The target is an Hpt domain-containing protein from Arthrobacter.

Target sequence: MLPLILSPQGRVPLIDHNTLLTLADQLDNPSAVKAFILDFIHVWDERFTRLADTVSRRDHAAAMEAVLSVRTSSMMVGAARLASLASTLEESVRLNDLSGAADILPSVEACGIQTIRELALCSEAVLG

Starting binder sequence: NKKEIIEKIIDILYKIYFLIRFLFDFKIFVLKFQIRKASSSSSSSSKKLKKLKKKLKILIKIREILKKAFIKLYRFLQEAAEKQ

The two are predicted to dock like this:
Amino acid sequence: MLPLILSPQGRVPLIDHNTLLTLADQLDNPSAVKAFILDFIHVWDERFTRLADTVSRRDHAAAMEAVLSVRTSSMMVGAARLASLASTLEESVRLNDLSGAADILPSVEACGIQTIRELALCSEAVLG
Amino acid sequence: NKKEIIEKIIDILYKIYFLIRFLFDFKIFVLKFQIRKASSSSSSSSKKLKKLKKKLKILIKIREILKKAFIKLYRFLQEAAEKQ
Repeated sequence: MLPLILSPQGRVPLIDHNTLLTLADQLDNPSAVKAFILDFIHVWDERFTRLADTVSRRDHAAAMEAVLSVRTSSMMVGAARLASLASTLEESVRLNDLSGAADILPSVEACGIQTIRELALCSEAVLG
Repeated sequence: NKKEIIEKIIDILYKIYFLIRFLFDFKIFVLKFQIRKASSSSSSSSKKLKKLKKKLKILIKIREILKKAFIKLYRFLQEAAEKQ
């Protein structure tokens, strides 16, 4: 918790609520936005597990695809901090630094859990 | 040099794949929502629901094919760059 206060990722909000508001306006259907959020929550564990597996196996090409999947899904749902962490991990993989990528995985996991909890609350309280 | 050119091609490939993956993921989500909506409506026809489910199955299959092709091509180009 405290080490993140001064890092660039700590300055990025966990959820970009403007993204969720824009999605709600575009879809003109709160049920569709809620379903979109719940789909992200449901798939998160599988998506993270695949990323961790590809990094631990040192499969560079598969890791690049797996981290892209985390980044795209996070951007779609407004998970700005998670997307920022995914970009940092992606850069490590691009530079052939899979040990550095592995060092970032615990932060991605923790942020993902926090993101899921916040999105669940947003879907219940705000979007109704 | 050849290594530098190959690395630029890899970067372009990744950016193109990012856009393709984003588009497919969004279309697949919209289709899943349409199917859920059609399934819960008493006025929806079974022909419409079957057509939507078939389209979803095709899109998911294409997405998996593109994913596998990307990984293979990325790996090939990375190995080619290493040989330079």

All structures and binding effects here were computed, not measured, and may be mistaken.

## Mutant 1: Tyr17 and Phe22

The starting binder, the first reference, received Tyr17→Arg and Phe22→Trp in helix 1. Tyr17 had hydrogen-bonded to the target's Glu65 and touched its Leu68, while Phe22 lay against its Met76. The pair was expected to leave the complex essentially unchanged and was not kept. Arg17 formed a salt bridge with Glu65 and Trp22 also reached target Met75, so both seemed to preserve the old roles.

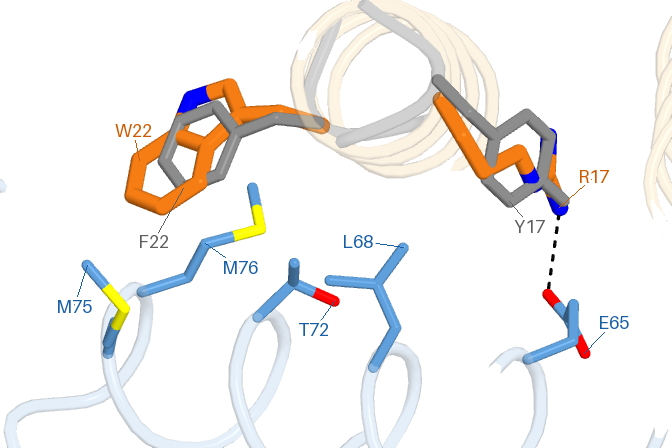
Tyr17→Arg and Phe22→Trp near Glu65, Leu68, Met75 and Met76, with old side chains gray, new ones orange and target residues blue. The close-ups each come from a single predicted structure, whose polar contacts are dashed; the text goes by what most predictions agree on, which may be fewer bonds.

## Mutant 2: Phe33

Phe33→Trp enlarged a helix 1 ring that rested on the target's Ala32 and Ala35. For this binder, the swap was predicted to be binding-neutral. Trp33 extended to target Asn29 and Ser31, but covering these polar residues apparently added little.

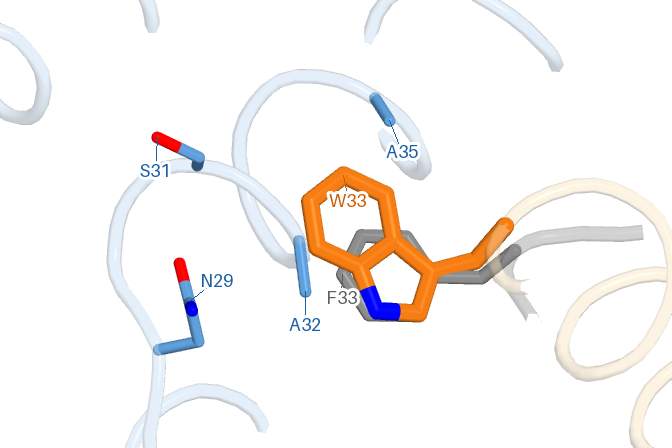
Phe33→Trp beside target Asn29, Ser31, Ala32 and Ala35.

## Mutant 3: Tyr14

Tyr14→Phe removed a helix 1 hydroxyl. The tyrosine had touched the target's Met64, Leu68 and Glu90, hydrogen-bonding to Glu90 and the Met64 backbone. The predicted call was reduced binding. Phe14 kept the packing without the hydrogen bonds, suggesting that a large ring needed a polar tip to sit well beside charged Glu90.

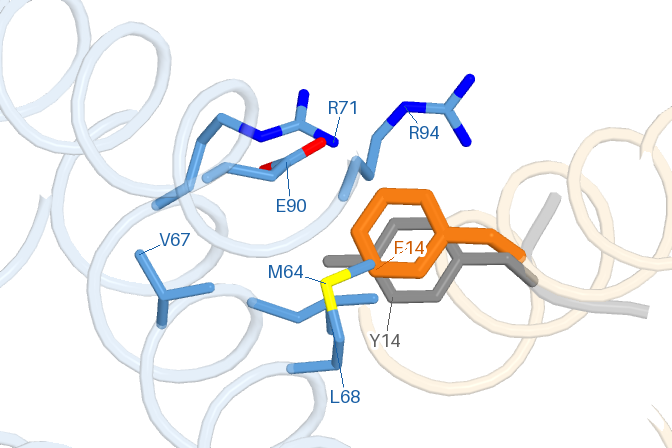
Tyr14→Phe among target Met64, Leu68 and Glu90.

## Mutant 4: Arg21 and Phe33

Arg21→Gln was paired with Phe33→Ala. In helix 1, Arg21 had formed a salt bridge with the target's Glu65 and touched Leu68, close to the like-charged Arg50. Phe33 had covered target Ala32 and Ala35. The computed outcome was no real change in binding. Gln21 hydrogen-bonded to target Thr72 and the Leu68 backbone, while Ala33 only grazed Ala32. New hydrogen bonds and relieved repulsion may have offset the losses.

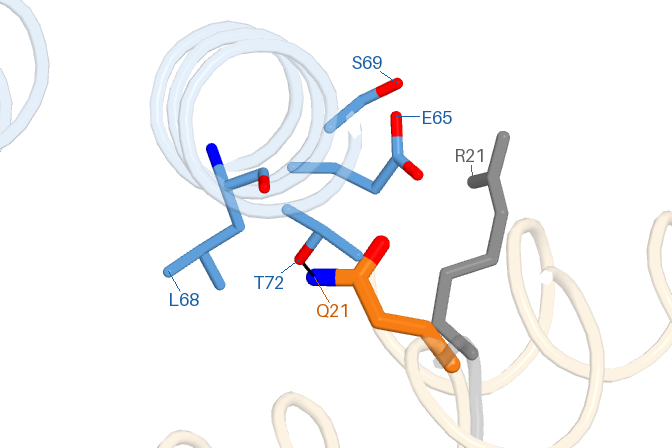
Arg21→Gln near target Glu65, Leu68, Ser69 and Thr72.

## Mutant 5: Glu82

Glu82→Ile changed a residue at the end of helix 2 that just brushed the target's Asn96. With it applied, modelled binding was maintained. Ile82 made no lasting contact, so the position probably lay outside the working interface.

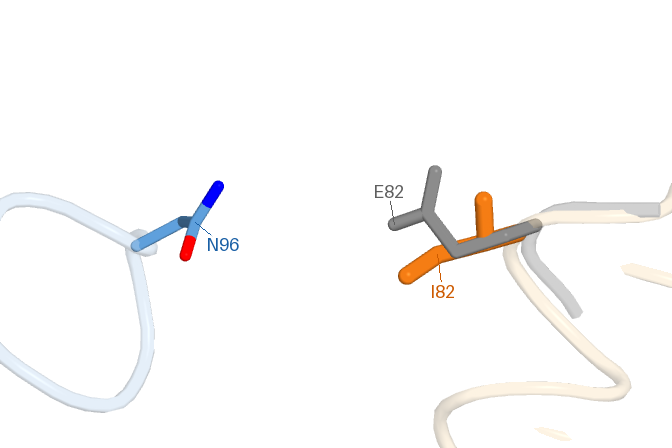
Glu82→Ile with target Asn96.

## Mutant 6: Phe22

Phe22→Tyr added a hydroxyl to the ring lying on the target's Met76. This was expected to leave the complex about as stable as before. Tyr22 kept that contact, and its hydroxyl found no evident partner.

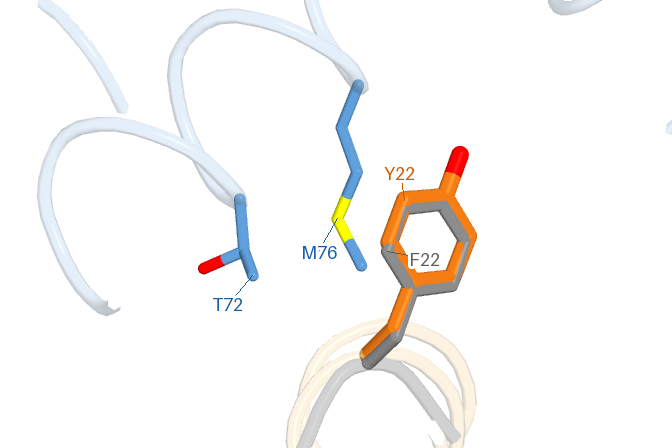
Phe22→Tyr beside target Thr72 and Met76.

## Mutant 7: Phe22 and Phe33

Phe22→Tyr was combined with Phe33→His, at the rings touching the target's Met76 and its Ala32 and Ala35, respectively. The pair was neutral for predicted binding. Tyr22 also reached target Thr72, and His33 traded the Ala35 contact for a hydrogen bond to target Asn29. Position 33 appeared to accept almost any of the chemistries offered.

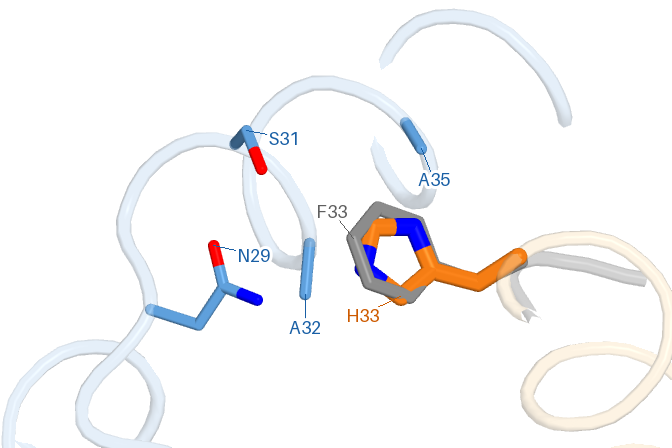
Phe33→His near target Asn29, Ala32 and Ala35.

## Mutant 8: Asp25

Asp25→Leu replaced a helix 1 carboxylate that lay against the target's Met76. The prediction was enhanced binding, and this mutant became the reference. Leu25 packed on target Ser73 and Met76, while the binder's Arg21 gained contact with Thr72 and its Phe22 with Met75. A hydrocarbon likely suited the methionine surface better than a charge that was costly to strip of water.

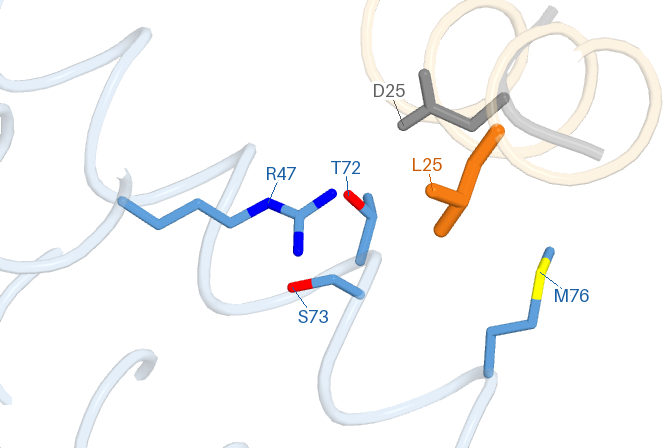
Asp25→Leu near target Thr72, Ser73 and Met76.

## Mutant 9: Phe18 and Phe70

Phe18→Tyr came with Phe70→Leu. Phe18 in helix 1 had contacted the target's Leu68, Arg71, Thr72 and Met75, and Phe70 in helix 2 had rested on its Glu65. The predicted outcome was a large loss of binding. Tyr18 kept its packing and hydrogen-bonded to Arg71, whereas Leu70 lost steady contact. The missing ring was a plausible cause, but a poorly accommodated Tyr18 hydroxyl could not be excluded.

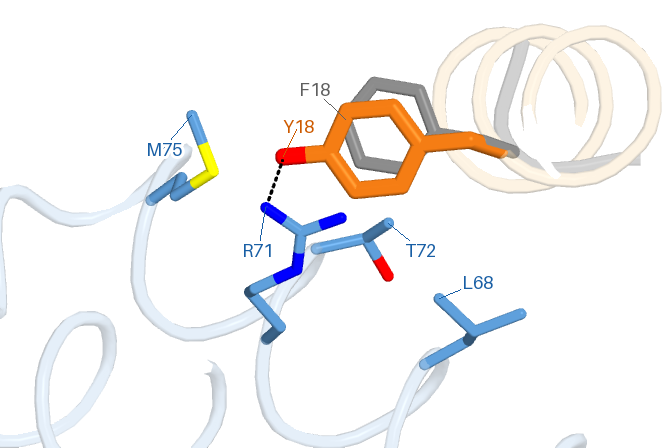
Phe18→Tyr among target Leu68, Arg71, Thr72 and Met75.

## Mutant 10: Tyr17 and Phe70

Tyr17→Lys and Phe70→Asp put charges in place of rings that both touched the target's Glu65, Tyr17 also through a hydrogen bond. With both applied, predicted binding was sharply reduced. The mutant could not be placed reliably on the target, so its contacts were unknown. Aspartate might have repelled Glu65, or losing the rings might have loosened the binder's helices.

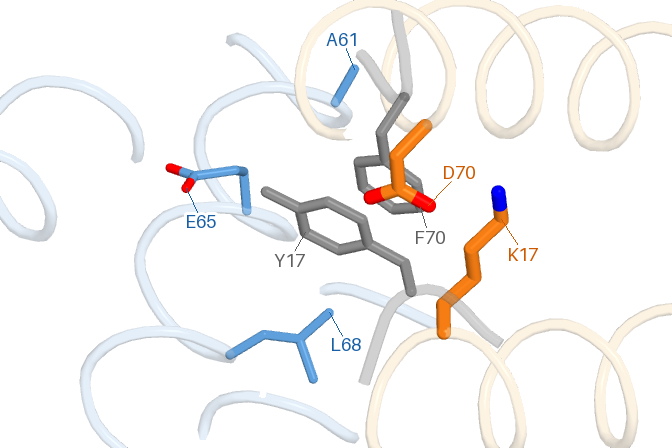
Tyr17→Lys and Phe70→Asp with target Ala61, Glu65 and Leu68.

## Mutant 11: Lys67 and Phe70

Lys67→Trp and Phe70→Arg changed helix 2 residues that lay against the target's Glu65, with Lys67 also near its Arg50. They were expected to weaken the complex greatly. Again no trustworthy binding arrangement emerged. The shared removal of Phe70 in these last mutants pointed to that ring, although it was never swapped alone.

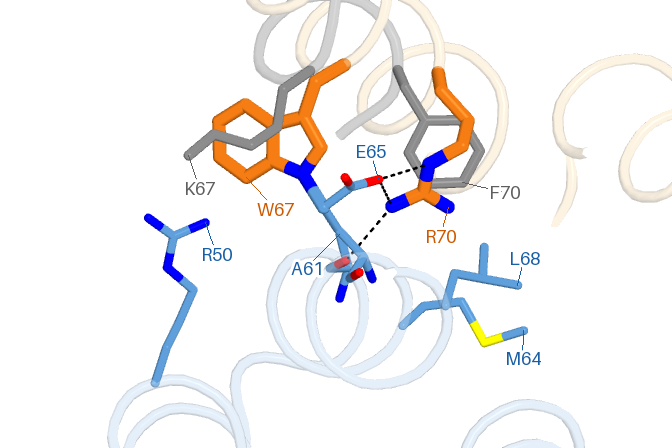
Lys67→Trp and Phe70→Arg with target Arg50, Met64, Glu65 and Leu68.

## Mutant 12: Arg21

Arg21→Lys kept the positive charge. In the reference, Arg21 paired with the target's Glu65, hydrogen-bonded to Ser69 and touched Leu68 and Thr72, near Arg47 and Arg50. The swap was binding-neutral in the model. Lys21 retained the salt bridge and hydrogen bond and avoided the target arginines, perhaps balancing the lost Thr72 contact.

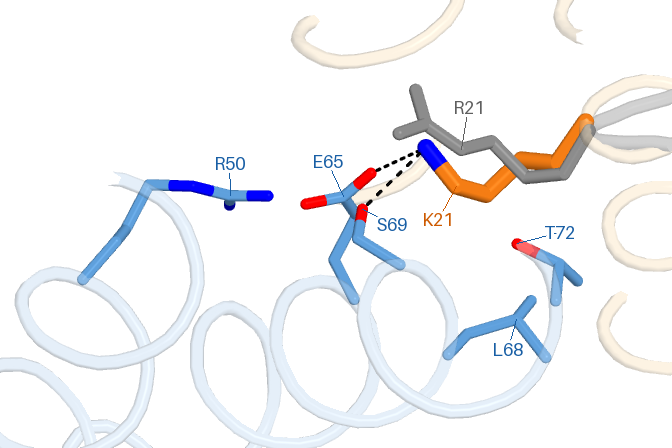
Arg21→Lys near target Arg50, Glu65, Leu68 and Ser69.

## Mutant 13: Arg36

Arg36→Gln neutralized a helix 1 residue that only skimmed the target's Ala35. It was predicted to do little or nothing to binding. Gln36 stayed just as marginal, so the charge was probably not contributing.

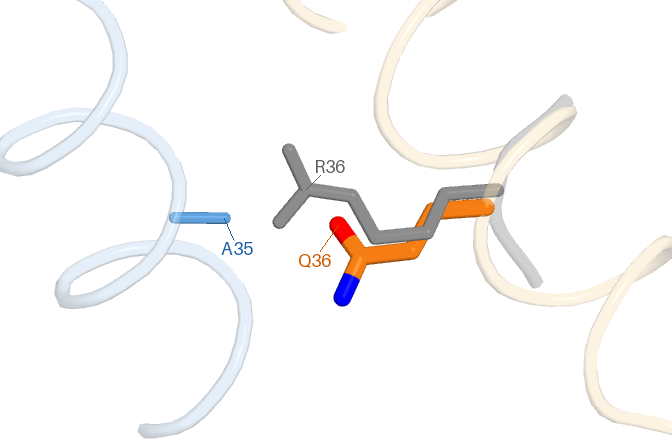
Arg36→Gln beside target Ala35.

## Mutant 14: Tyr17 and Lys67

Tyr17→Val and Lys67→Leu replaced polar residues at the target's Glu65. Tyr17 had hydrogen-bonded to it and touched Leu68, and Lys67 had lain against it. The computed outcome was a large loss of binding. Val17 touched only Leu68, Leu67 scarcely reached Glu65, and the binder's Ile71 lost target Ala62. The pair probably left Glu65 with too little polar company.

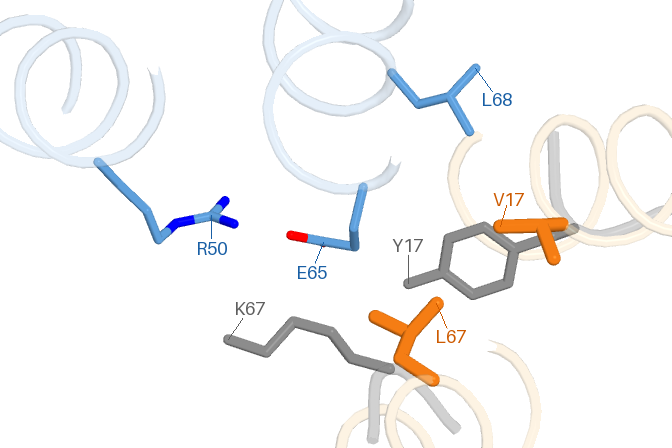
Tyr17→Val and Lys67→Leu near target Arg50, Glu65 and Leu68.

## Mutant 15: Tyr14 and Gln78

Tyr14→Ile was made with Gln78→Thr. Tyr14 had packed on the target's Met64 and Leu68 and hydrogen-bonded to Glu90, while Gln78 in helix 2 had hydrogen-bonded to its His60. With these swaps, predicted binding was enhanced, and the mutant became the reference.

Ile14 kept Met64 and Leu68 but left Glu90, and Thr78 preserved the His60 bond. The binder's Glu7 gained a salt bridge and a backbone hydrogen bond with target Arg94, and Ile10 packed against that arginine. Unlike phenylalanine, the smaller isoleucine may have avoided covering Glu90 and let helix 1 settle toward Arg94, though neither swap was tested alone.

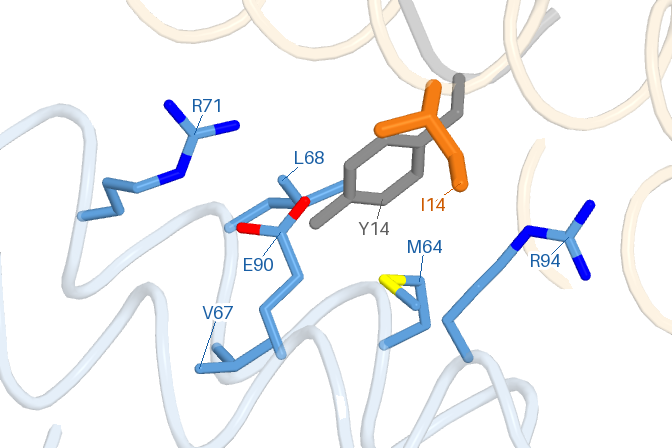
Tyr14→Ile among target Met64, Leu68, Glu90 and Arg94.

## Mutant 16: Phe22 and Phe26

Phe22→Pro and Phe26→Met removed helix 1 rings that touched the target's Met76, with Phe26 also on its Leu27. The pair was expected to leave the complex much as it was. Pro22 contacted target Thr72 and Met76, and Met26 contacted Phe36 and Met76. Nonpolar cover seemed sufficient here, although the contacts did not explain why a proline was tolerated mid-helix.

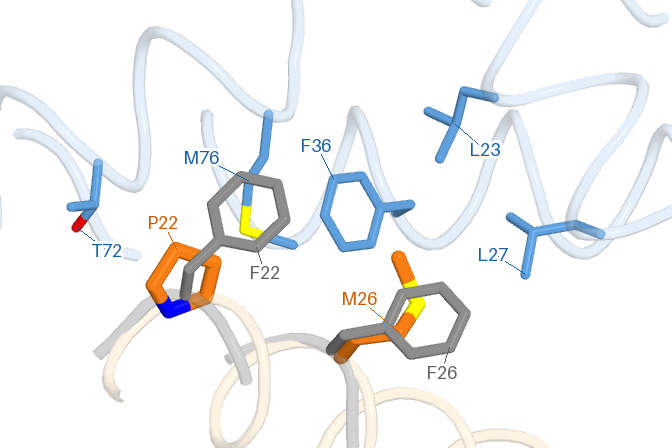
Phe22→Pro and Phe26→Met near target Leu27, Phe36, Thr72 and Met76.

## Mutant 17: Tyr74

Tyr74→Phe took the hydroxyl from a helix 2 ring resting on the target's His60, Ala61 and Met64. For this binder, it was predicted to be neutral. Phe74 kept the same packing, suggesting that the ring did the work, though the binder's Thr78 lost its hydrogen bond to His60.

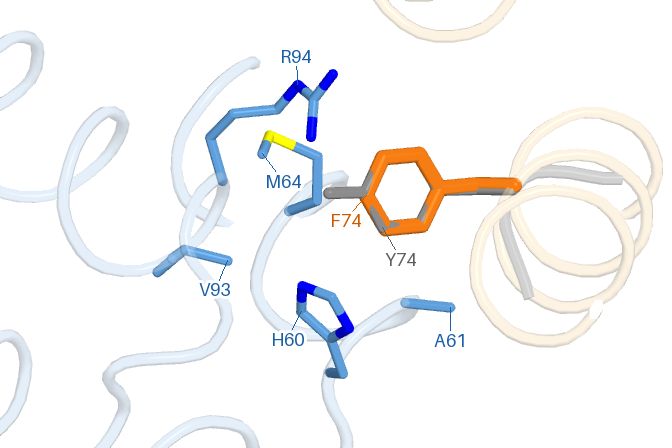
Tyr74→Phe beside target His60, Ala61 and Met64.

## Mutant 18: Ile10

Ile10→Asp put a negative charge on the helix 1 residue that packed against the target's Arg94. The predicted call was greatly reduced binding. Asp10 hardly reached Arg94, and the binder's Glu7 lost both its salt bridge and its backbone hydrogen bond there. Nonpolar packing had probably held the arginine in place, and an opposite charge was no substitute.

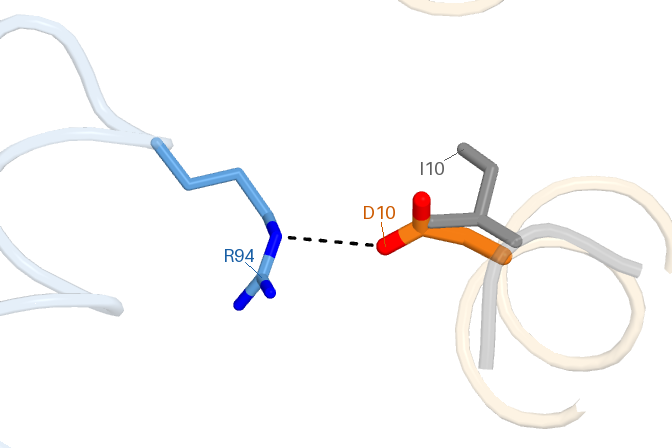
Ile10→Asp with target Arg94, the old binder overlaid on the new pose.

## What the predictions favored

The best design was mutant 15, carrying Tyr14→Ile, Asp25→Leu and Gln78→Thr. It was predicted to bind far better than the start, with a confidently modelled interface.

Final binder sequence: NKKEIIEKIIDILIKIYFLIRFLFLFKIFVLKFQIRKASSSSSSSSKKLKKLKKKLKILIKIREILKKAFIKLYRFLTEAAEKQ

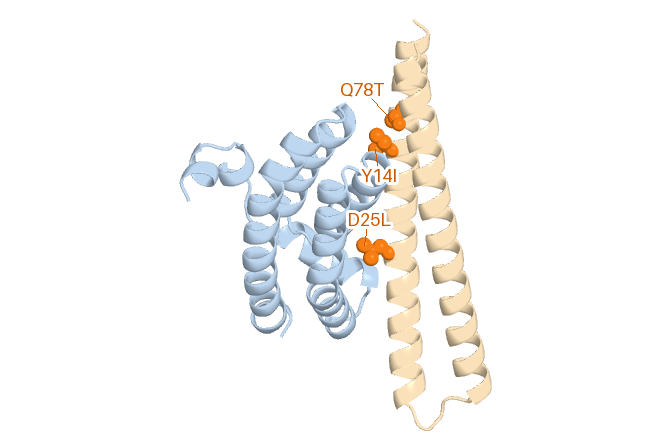
The final complex, with the target pale blue, the binder pale orange and side chains that differ from the start as orange spheres.

The predictions favored nonpolar cover for the target's methionine-rich surface: binder Ile14 on Met64 and Leu68, Phe18 on Met75, and leucine rather than aspartate at 25 on Met76. Target Arg94 was best served by nonpolar Ile10, with binder Glu7 and Asp11 supplying salt bridges.

Target Glu65 appeared to want polar partners, such as tyrosine or arginine at binder position 17, alongside Lys67 and the Phe70 ring. Further along helix 2, a ring at 74 covered target His60, Ala61 and Met64, and Arg75 paired with target Asp59. Binder positions 21, 22, 26, 33, 36 and 82 tolerated the swaps tried.

The predictions argued against aspartate at 10 and phenylalanine at 14. On the evidence of paired swaps only, they also disfavored replacing Phe70 or making both 17 and 67 nonpolar.